# Redesigning a nanobody against YybR, replacement by replacement

The target is YybR, a helix-turn-helix transcriptional regulator, and the sequence used may cover only one domain. The site is a mostly helical surface mixing nonpolar, polar and acidic side chains.

Target sequence: MDLPTPPQQPGTSADCRPISQMLGRIGDKWTIMTITMLLDGPKRFNELRRAIGGISQQMLTRTLRALENDGLVSRRVYPTIPPQVEYSLTTLGKSLAEPLTQLTAWVLQNIAEVERNRSKAADSSVD

Starting nanobody (VHH, 126 residues): QVQLQESGGGLVQAGGSLTLSCAVSGLTSDYFAIGWFRQAPGKEREFVAAISLSDGTTYYTDSVKGRFTISRDNAKNTVFLQMNSLKPEDTAVYYCAAEPRLGRPLSDREKLYPYWGQGTQVTVSS

Predicted starting complex, target first:
């Protein structure tokens, strides 16, 4: 989602592109589900994959990499044989979970109305 | 509008029992958990117990395990906190709160609960 550019004052310009890109990343269902599953502590890759359900290995890898790049998830390698890798939320990542939880509550409260509206729109398009 | 209303607070002697109720209205599904938190005078609010409305899964803080029981009615409109073997340190304002639960474990973090009740006072005399 691109945020509208605010009215420009003389000699200034605002670029909302980084904000829009971040909103796009955190609006992804796999991102939201990954953050949610890490709320109760660190998890290994296959634990996350099983907990999320329906996510491919490639998609979870991509999601975790993006979250690491944004500083929302950290990766820890334990020096065992074989090495064990755990993922956990950073302090920044935990702070994001709060608004995501409120967004989830909104979806749960309104999904029935949204689905009714989508059915009406689909029926109109078929006409 | 989601609304949570606590009741059942009061004064009770140490070793006694009390049942708190949380009346829940306005939730459009059972994909929520209801949690109890408490705040003693001069202290930060702390988690007590939570229950999933959909499957009845429960979670308790260590200090209340074996003494407190959280439950829900069949209509999933009321959550109860049965408090047995009460101690003076259980004295607090008790709040119920609701959070969405989509496949993750129940949370003891108050910042993850978007909906809150007004609180009910529980006083345990020695």
């Amino acid at each position: 989602m691109d945020l509208p550019t605010p009215p420009q004052q003389p000699g200034t310009s605002a670029d909302c592109r980084p904000i829009s890109q971040m909103l796009g990343r955190i609006g992804d269902k796999w991102t939201i589900m990954t953050i949610t599953m890490l709320l109760d502590g660190p998890k290994r890759f296959n634990e996350l994959r099983r907990a999320i359900g329906g996510i491919s290995q490639q998609m979870l890898t991509r999601t975790l990499r993006a979250l690491e790049n944004d500083g929302l998830v950290s990766r820890r390698v334990y020096p065992t044989i074989p090495p064990q890798v755990e993922y956990s939320l950073t302090t920044l990542g935990k702070s994001l979970a709060e608004p995501l939880t409120q967004l989830t509550a909104w979806v749960l409260q309104n999904i029935a109305e949204v689905e009714r509206n989508r059915s009406k729109a689909a029926d109109s398009s078929v006409d | 509008q989601v609304q949570l209303q606590e009741s059942g607070g009061g004064l009770v002697q140490a070793g006694g029992s009390l049942t708190l109720s949380c009346a829940v209205s306005g939730l459009t599904s059972d994909y929520f958990a209801i949690g109890w938190f408490r705040q003693a005078p001069g202290k930060e609010r702390e988690f007590v117990a939570a229950i999933s409305l959909s499957d009845g899964t429960t979670y308790y803080t260590d200090s209340v395990k074996g003494r407190f029981t959280i439950s829900r009615d069949n209509a999933k409109n009321t959550v109860f906190l049965q408090m047995n073997s009460l101690k003076p340190e259980d004295t607090a304002v008790y709040y119920c709160a609701a959070e969405p639960r989509l496949g993750r474990p129940l949370s003891d973090r108050e910042k993850l609960y978007p909906y809150w009740g007004q609180g009910t006072q529980v006083t345990v005399s020695s």

Numbering is sequential along each chain and follows no antibody scheme. Nothing here is measured in a lab: structures and outcomes alike are computed.

Initially, the binder's CDR1 lies against target A105, L108 and Q109. Its CDR3 reaches target T36, L39 and D40 on one side and the stretch from K94 to A105 on the other. A script chooses the replacements, always on the binder. Each design is made from and compared with the current lead, beginning with the starting nanobody.

## S107G, D108H and P114I

In CDR3, S107 and D108 have no lasting contact with the target, while P114 grazes target T101, Q102 and A105. Predicted binding strength seems level with the current lead, which stays.

I114 settles against target Q102 and A105, but G107 and H108 remain unengaged. Binder R109 gains a hydrogen bond to the target L39 backbone, and binder L112 loses target A97. These small shifts may cancel.

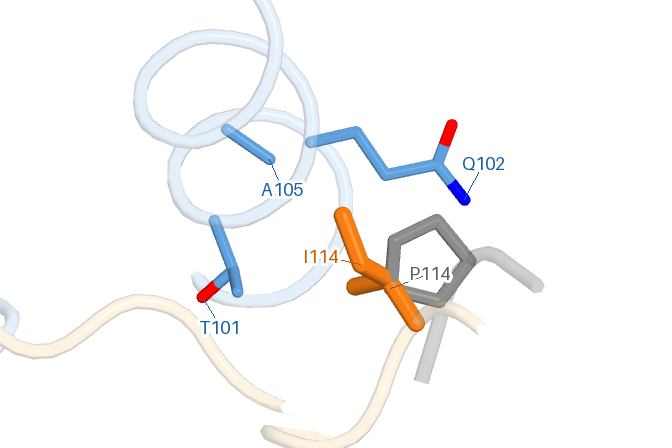
P114I beside target T101, Q102 and A105, with the old side chain gray, the new one orange and target residues blue. These views use one predicted model apiece and draw its polar contacts as dashes; a bond that most other predictions lack is treated as absent in the text.

## K111H and L112H

In CDR3, K111 rests against target E98, and L112 against target L39 and A97. The pair appears strongly detrimental to predicted binding and is dropped.

No reliable pose emerges, so there are no new contacts to read. Histidine may be too polar for the leucine's surroundings, but either replacement could be responsible.

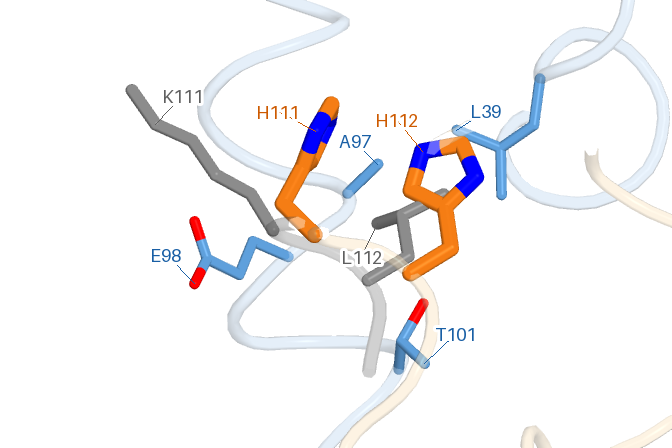
L112H and K111H with target L39, A97, E98 and T101.

## T28L, R104L and D108H

T28 in CDR1 hydrogen-bonds to target Q109 and the L108 backbone. In CDR3, R104 lies on target T36 and L39, and D108 is unengaged. Following these replacements, the modelled complex is more stable, and this becomes the current lead.

L104 nestles among target M33, T36, M37 and I52, while binder P105 moves from target D40 to M37 and A51. H108 now touches D40. L28 gives up threonine's side-chain hydrogen bonding but keeps the backbone bond to target Q109.

Leucine should suit that largely nonpolar patch better than charged arginine, making R104L a plausible contributor, though it is not tested alone.

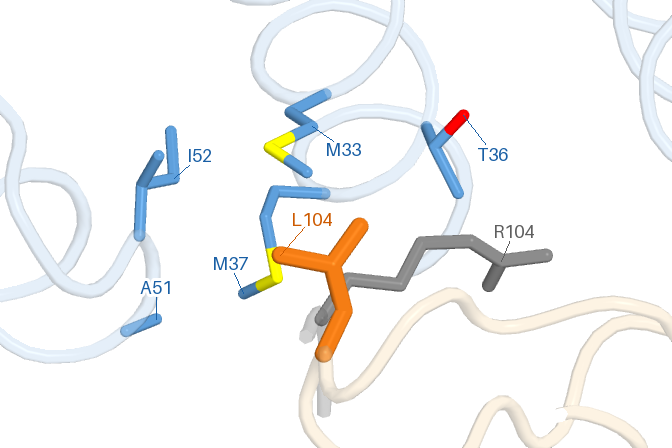
R104L with target M33, T36, M37, A51 and I52, the old binder laid onto the new pose.

## F32Y and H108N

F32 in CDR1 covers target A105, L108 and Q109, and H108 touches target D40. These replacements are predicted to make the nanobody bind much worse, so neither is kept.

The pose is too uncertain to interpret. Tyrosine's hydroxyl could be awkward against a largely nonpolar surface, but losing the histidine could matter too.

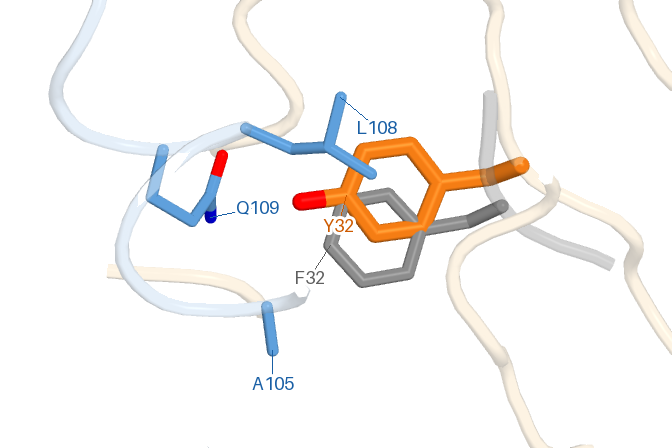
F32Y with target A105, L108 and Q109.

## S29G and R101I

S29 in CDR1 touches target L108, and R101 in CDR3 forms a salt bridge with target D40. In this binder, the pair sharply reduces expected binding, and the current lead stands.

No dependable placement is found. Isoleucine cannot form the salt bridge and glycine may loosen CDR1, so there are two reasonable suspects.

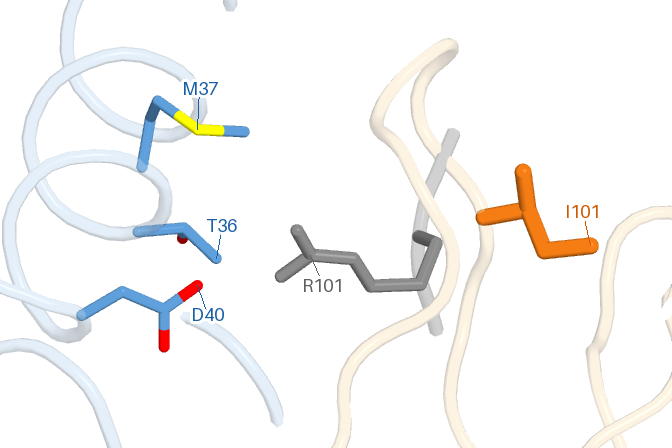
R101I with target T36, M37 and D40.

## L27M and R109D

L27 in CDR1 only brushes target Q109. Binder R109 lies against target L39 and D40 and hydrogen-bonds to the L39 backbone. Predicted binding strength seems far lower than for the current lead, and the design is discarded.

Without a credible pose, the cause is conjecture. Aspartate would bring negative charge close to target D40, although L27M cannot be cleared.

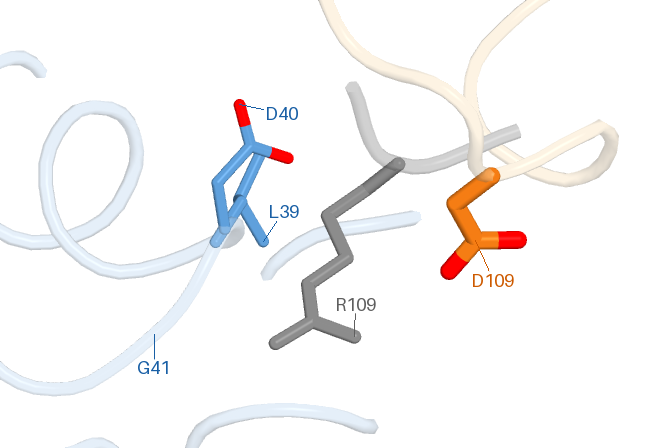
R109D with target L39, D40 and G41.

## L112P

L112 sits against target L39 and T101. L112P appears beneficial to predicted binding and is carried forward.

P112 touches target E98 instead. Meanwhile, binder H108 loses target D40, and binder R109 loses its bond to the L39 backbone. The contacts do not explain the gain. Proline restricts the backbone, so it may help hold CDR3 in a useful shape.

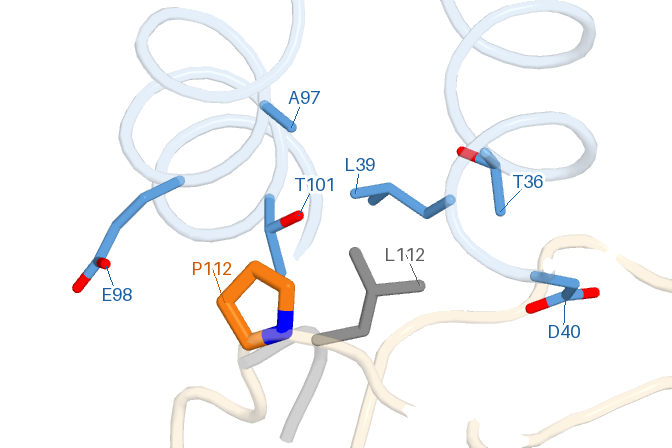
L112P with target T36, L39, D40, A97, E98 and T101.

## R109N and K111T

Binder R109 now only grazes target D40, and K111 leans on target L39. Following these replacements, the computed complex is more stable, giving a new current lead.

N109 and T111 keep much the same contacts, and binder P112 adds target A97. Shorter, neutral side chains may fit here with less loss of flexibility, but the contacts offer little evidence and neither replacement is isolated.

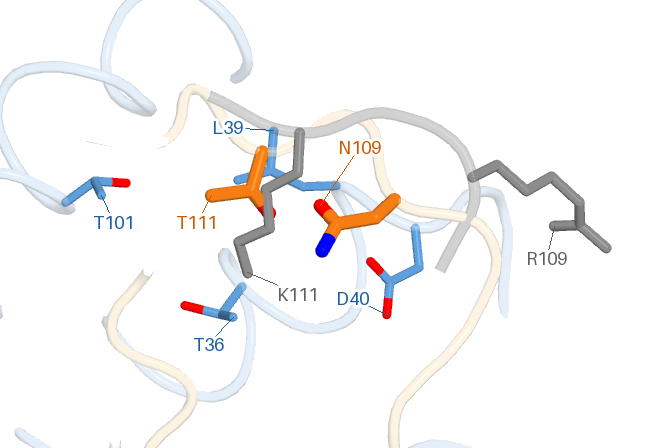
K111T and R109N with target T36, L39, D40 and T101.

## L27V and S107R

L27 is at the fringe of target Q109, and S107 at the fringe of target D40. The pair is expected to make the nanobody bind much worse and is not kept.

R107 reaches D40 but also approaches the positive charge of target K43. V27 still skims Q109, yet binder G26 and L28 lose their backbone hydrogen bonds to it. Charge repulsion, a displaced CDR1 or both could be at fault.

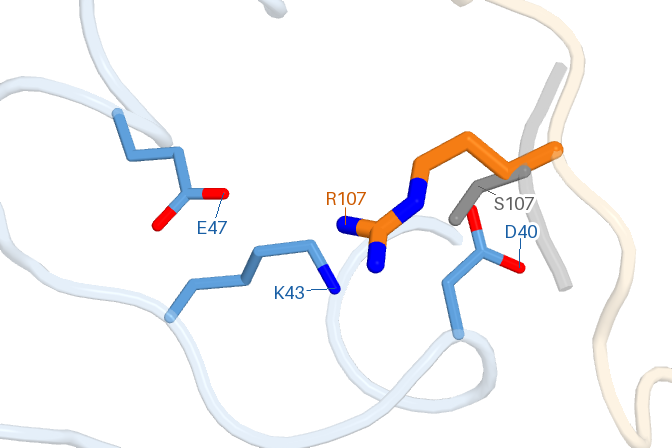
S107R with target D40, K43 and E47.

## P105R and Y115E

In CDR3, P105 rests on target M37 and A51, and Y115 on target A105. In this binder, the replacements greatly reduce predicted binding, leaving the current lead unchanged.

No trustworthy pose results. Both put charge where a ring meets nonpolar target side chains, which is probably costly, and P105R also removes a backbone restraint.

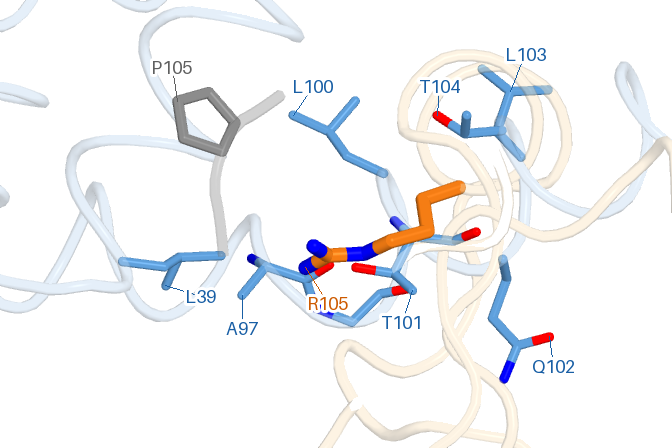
P105R with target residues including L39, E98, T101 and T104, the variant laid onto the earlier design's pose.

## S29G, F32Y and L102M

S29 touches target L108, F32 spans target A105, L108 and Q109, and L102 in CDR3 contacts target M33, T104 and L108. Modelled binding strength seems far below the current lead's, so all three are dropped.

G29 loses contact, Y32 retains only target L108, and M102 trades L108 for target I32. Binder L28 gains L108 but loses its backbone bond to target Q109. The fit around this helix seems disturbed, with no single replacement clearly to blame.

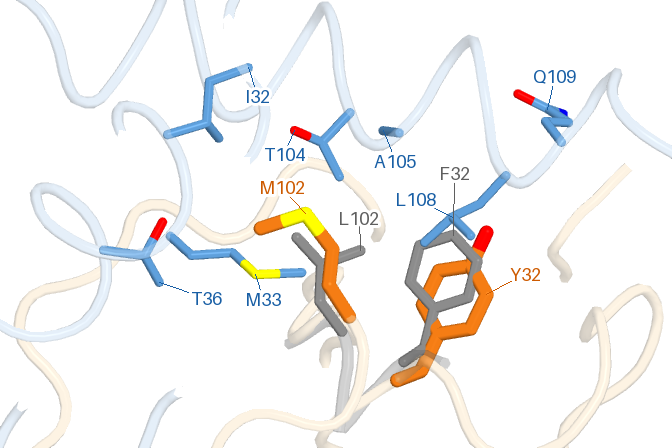
L102M and F32Y with target I32, M33, T104, A105, L108 and Q109.

## S107G and P114I

S107 skims target D40, and P114 touches target T101. The pair appears beneficial to computed binding and becomes the current lead.

I114 extends across target T101, Q102 and A105. G107 remains peripheral, but the backbone of binder H108 now hydrogen-bonds to target D40, and binder N109 bonds to the target L39 backbone. Binder P112 lets go of target A97 and E98.

Isoleucine offers more nonpolar surface, and glycine may let the loop turn closer. Both were in the first design, with no predicted gain, so their value seems to depend on the surrounding sequence.

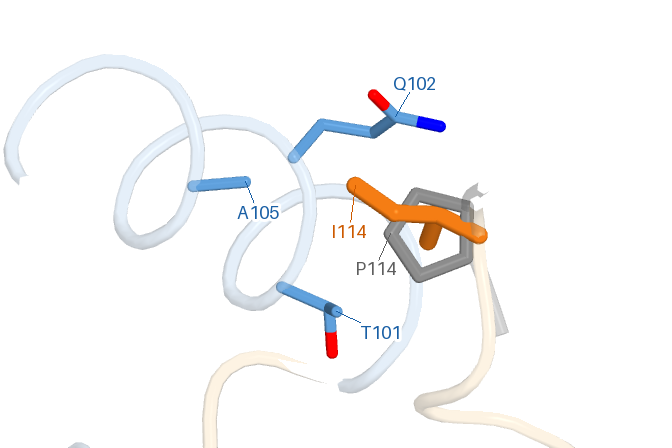
P114I with target T101, Q102 and A105.

## F32L and L104F

F32 lies over target A105, L108 and Q109, while L104 sits among target M33, T36, M37 and I52. Following these replacements, the predicted complex is far less stable, and both are rejected.

No convincing pose is obtained. Both positions stay hydrophobic, so shape probably matters: leucine may underfill the first site, or phenylalanine may crowd the second.

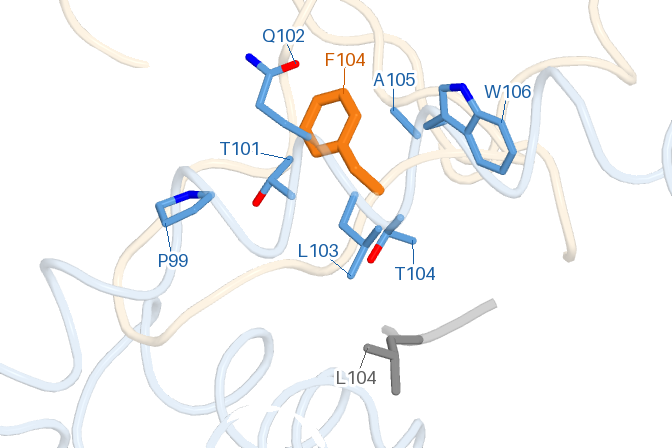
L104F with target residues including T101, T104, A105 and W106, the variant laid onto the earlier design's pose.

## Y31Q

Y31 in CDR1 touches target L108. With Y31Q, the nanobody is predicted to bind about the same, so the current lead keeps its tyrosine.

Q31 still touches L108. The contact apparently needs no aromatic ring, perhaps because glutamine's methylene groups suffice.

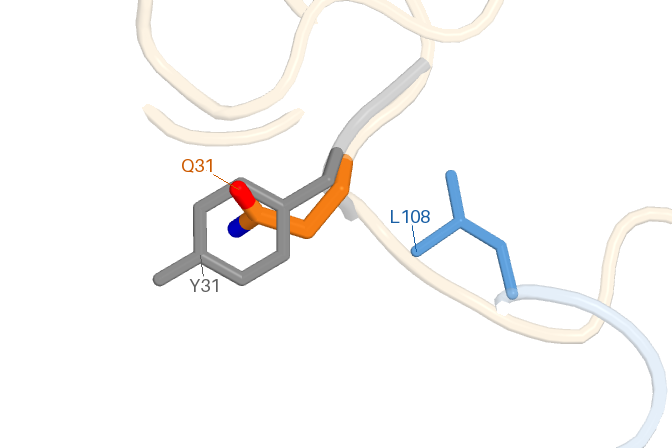
Y31Q with target L108.

## R101D

R101 holds the salt bridge to target D40. In this binder, R101D steeply reduces predicted binding and is discarded.

The bridge disappears, and D101 merely brushes target L108. Binder F32 loses target A105, binder L102 loses L108, and binder S29 swaps its packing against L108 for a hydrogen bond to that residue's backbone.

Since this replacement is made alone, the loss can be assigned to it. The charge pair probably helps position the whole interface, which also fits the earlier design containing R101I.

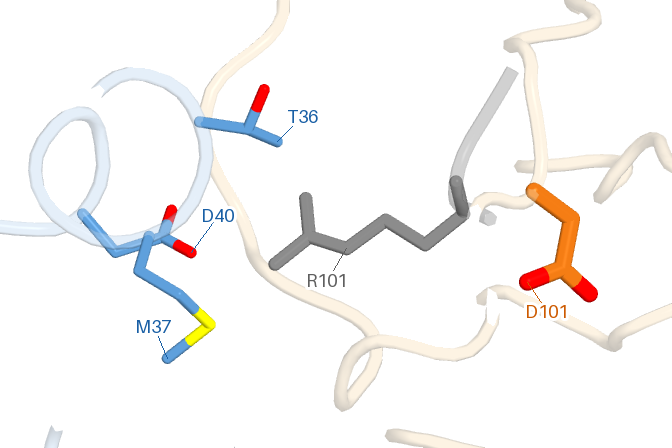
R101D with target T36, M37 and D40.

## F32Y, P105R and N109R

F32 covers target A105, L108 and Q109, P105 meets target M37 and A51, and N109 hydrogen-bonds with target L39 and D40. Expected binding strength seems far lower than for the current lead, which stays.

Y32 keeps target L108 and gains a hydrogen bond to Q109, but leaves A105. R105 approaches the like-charged target K43, and R109 disengages. Binder L102 and L104 both lose target M33, and L104 also loses I52. The new bond likely cannot offset repulsion and lost packing, though the individual costs are unknown.

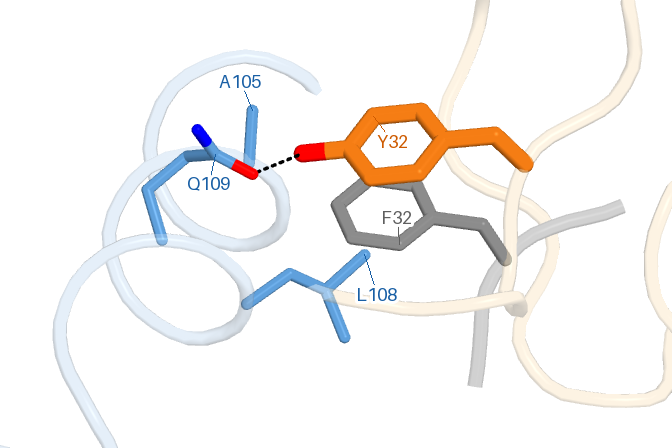
F32Y with target A105, L108 and Q109.

## G26R and F32N

G26 in CDR1 hydrogen-bonds through its backbone to target Q109, and F32 lies on target A105, L108 and Q109. The pair appears severely detrimental to modelled binding and is not adopted.

The placement is again unreliable. Asparagine removes a broad nonpolar face, while arginine may not tolerate the backbone shape that glycine allows.

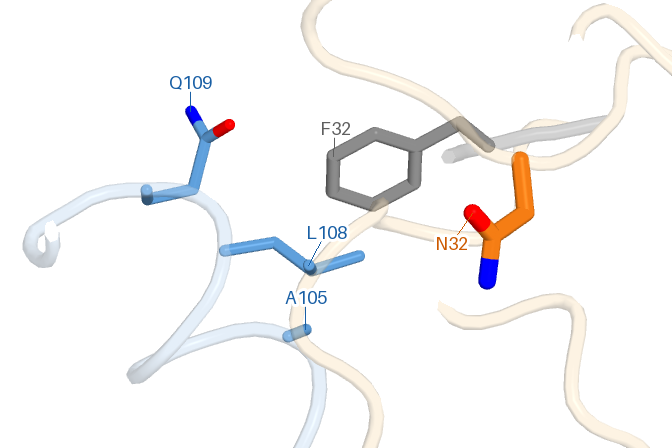
F32N with target A105, L108 and Q109, the variant laid onto the earlier design's pose.

## The resulting nanobody

The best design overall carries T28L, R104L, S107G, D108H, R109N, K111T, L112P and P114I. Its interface is modelled with confidence, and it is predicted to bind far better than the starting nanobody.

Final sequence: QVQLQESGGGLVQAGGSLTLSCAVSGLLSDYFAIGWFRQAPGKEREFVAAISLSDGTTYYTDSVKGRFTISRDNAKNTVFLQMNSLKPEDTAVYYCAAEPRLGLPLGHNETPYIYWGQGTQVTVSS

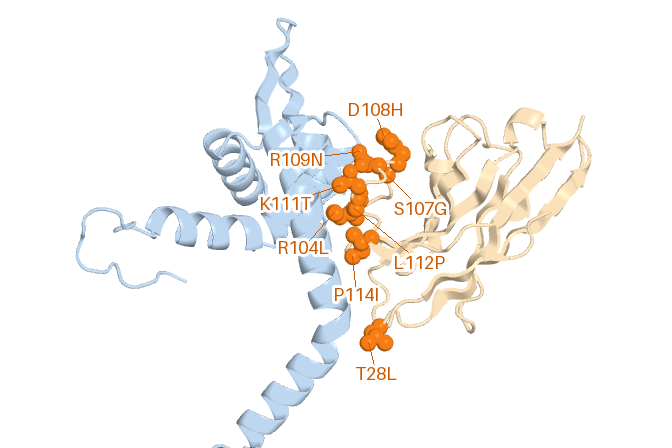
The whole final complex, with the target pale blue, the binder pale orange and side chains that differ from the start as orange spheres.

## What YybR wants from a binder

The predictions favor nonpolar side chains of the right size over target M33, T36, M37, A51 and I52, supplied by binder L102, L104 and P105. Beside that patch, target D40 calls for a positive partner, and binder R101 has the clearest support. Binder H108 and N109 add hydrogen bonds around target L39 and D40.

Along target T101 to Q109, the models favor packing from binder F32, P100, L102, I114 and Y115, plus backbone hydrogen bonds from G26 and L28 to Q109. Every design replacing F32 is predicted to bind much worse, though each also carries other replacements. Binder position 31 accepts glutamine as well as tyrosine. Proline is favored over leucine at binder position 112, possibly for loop shape.

Above all, the predictions argue against an acid at binder position 101. With less certainty, they discourage an acid at binder position 109, arginine at 105 or 107 near target K43, and replacements that pull CDR1 off target Q109.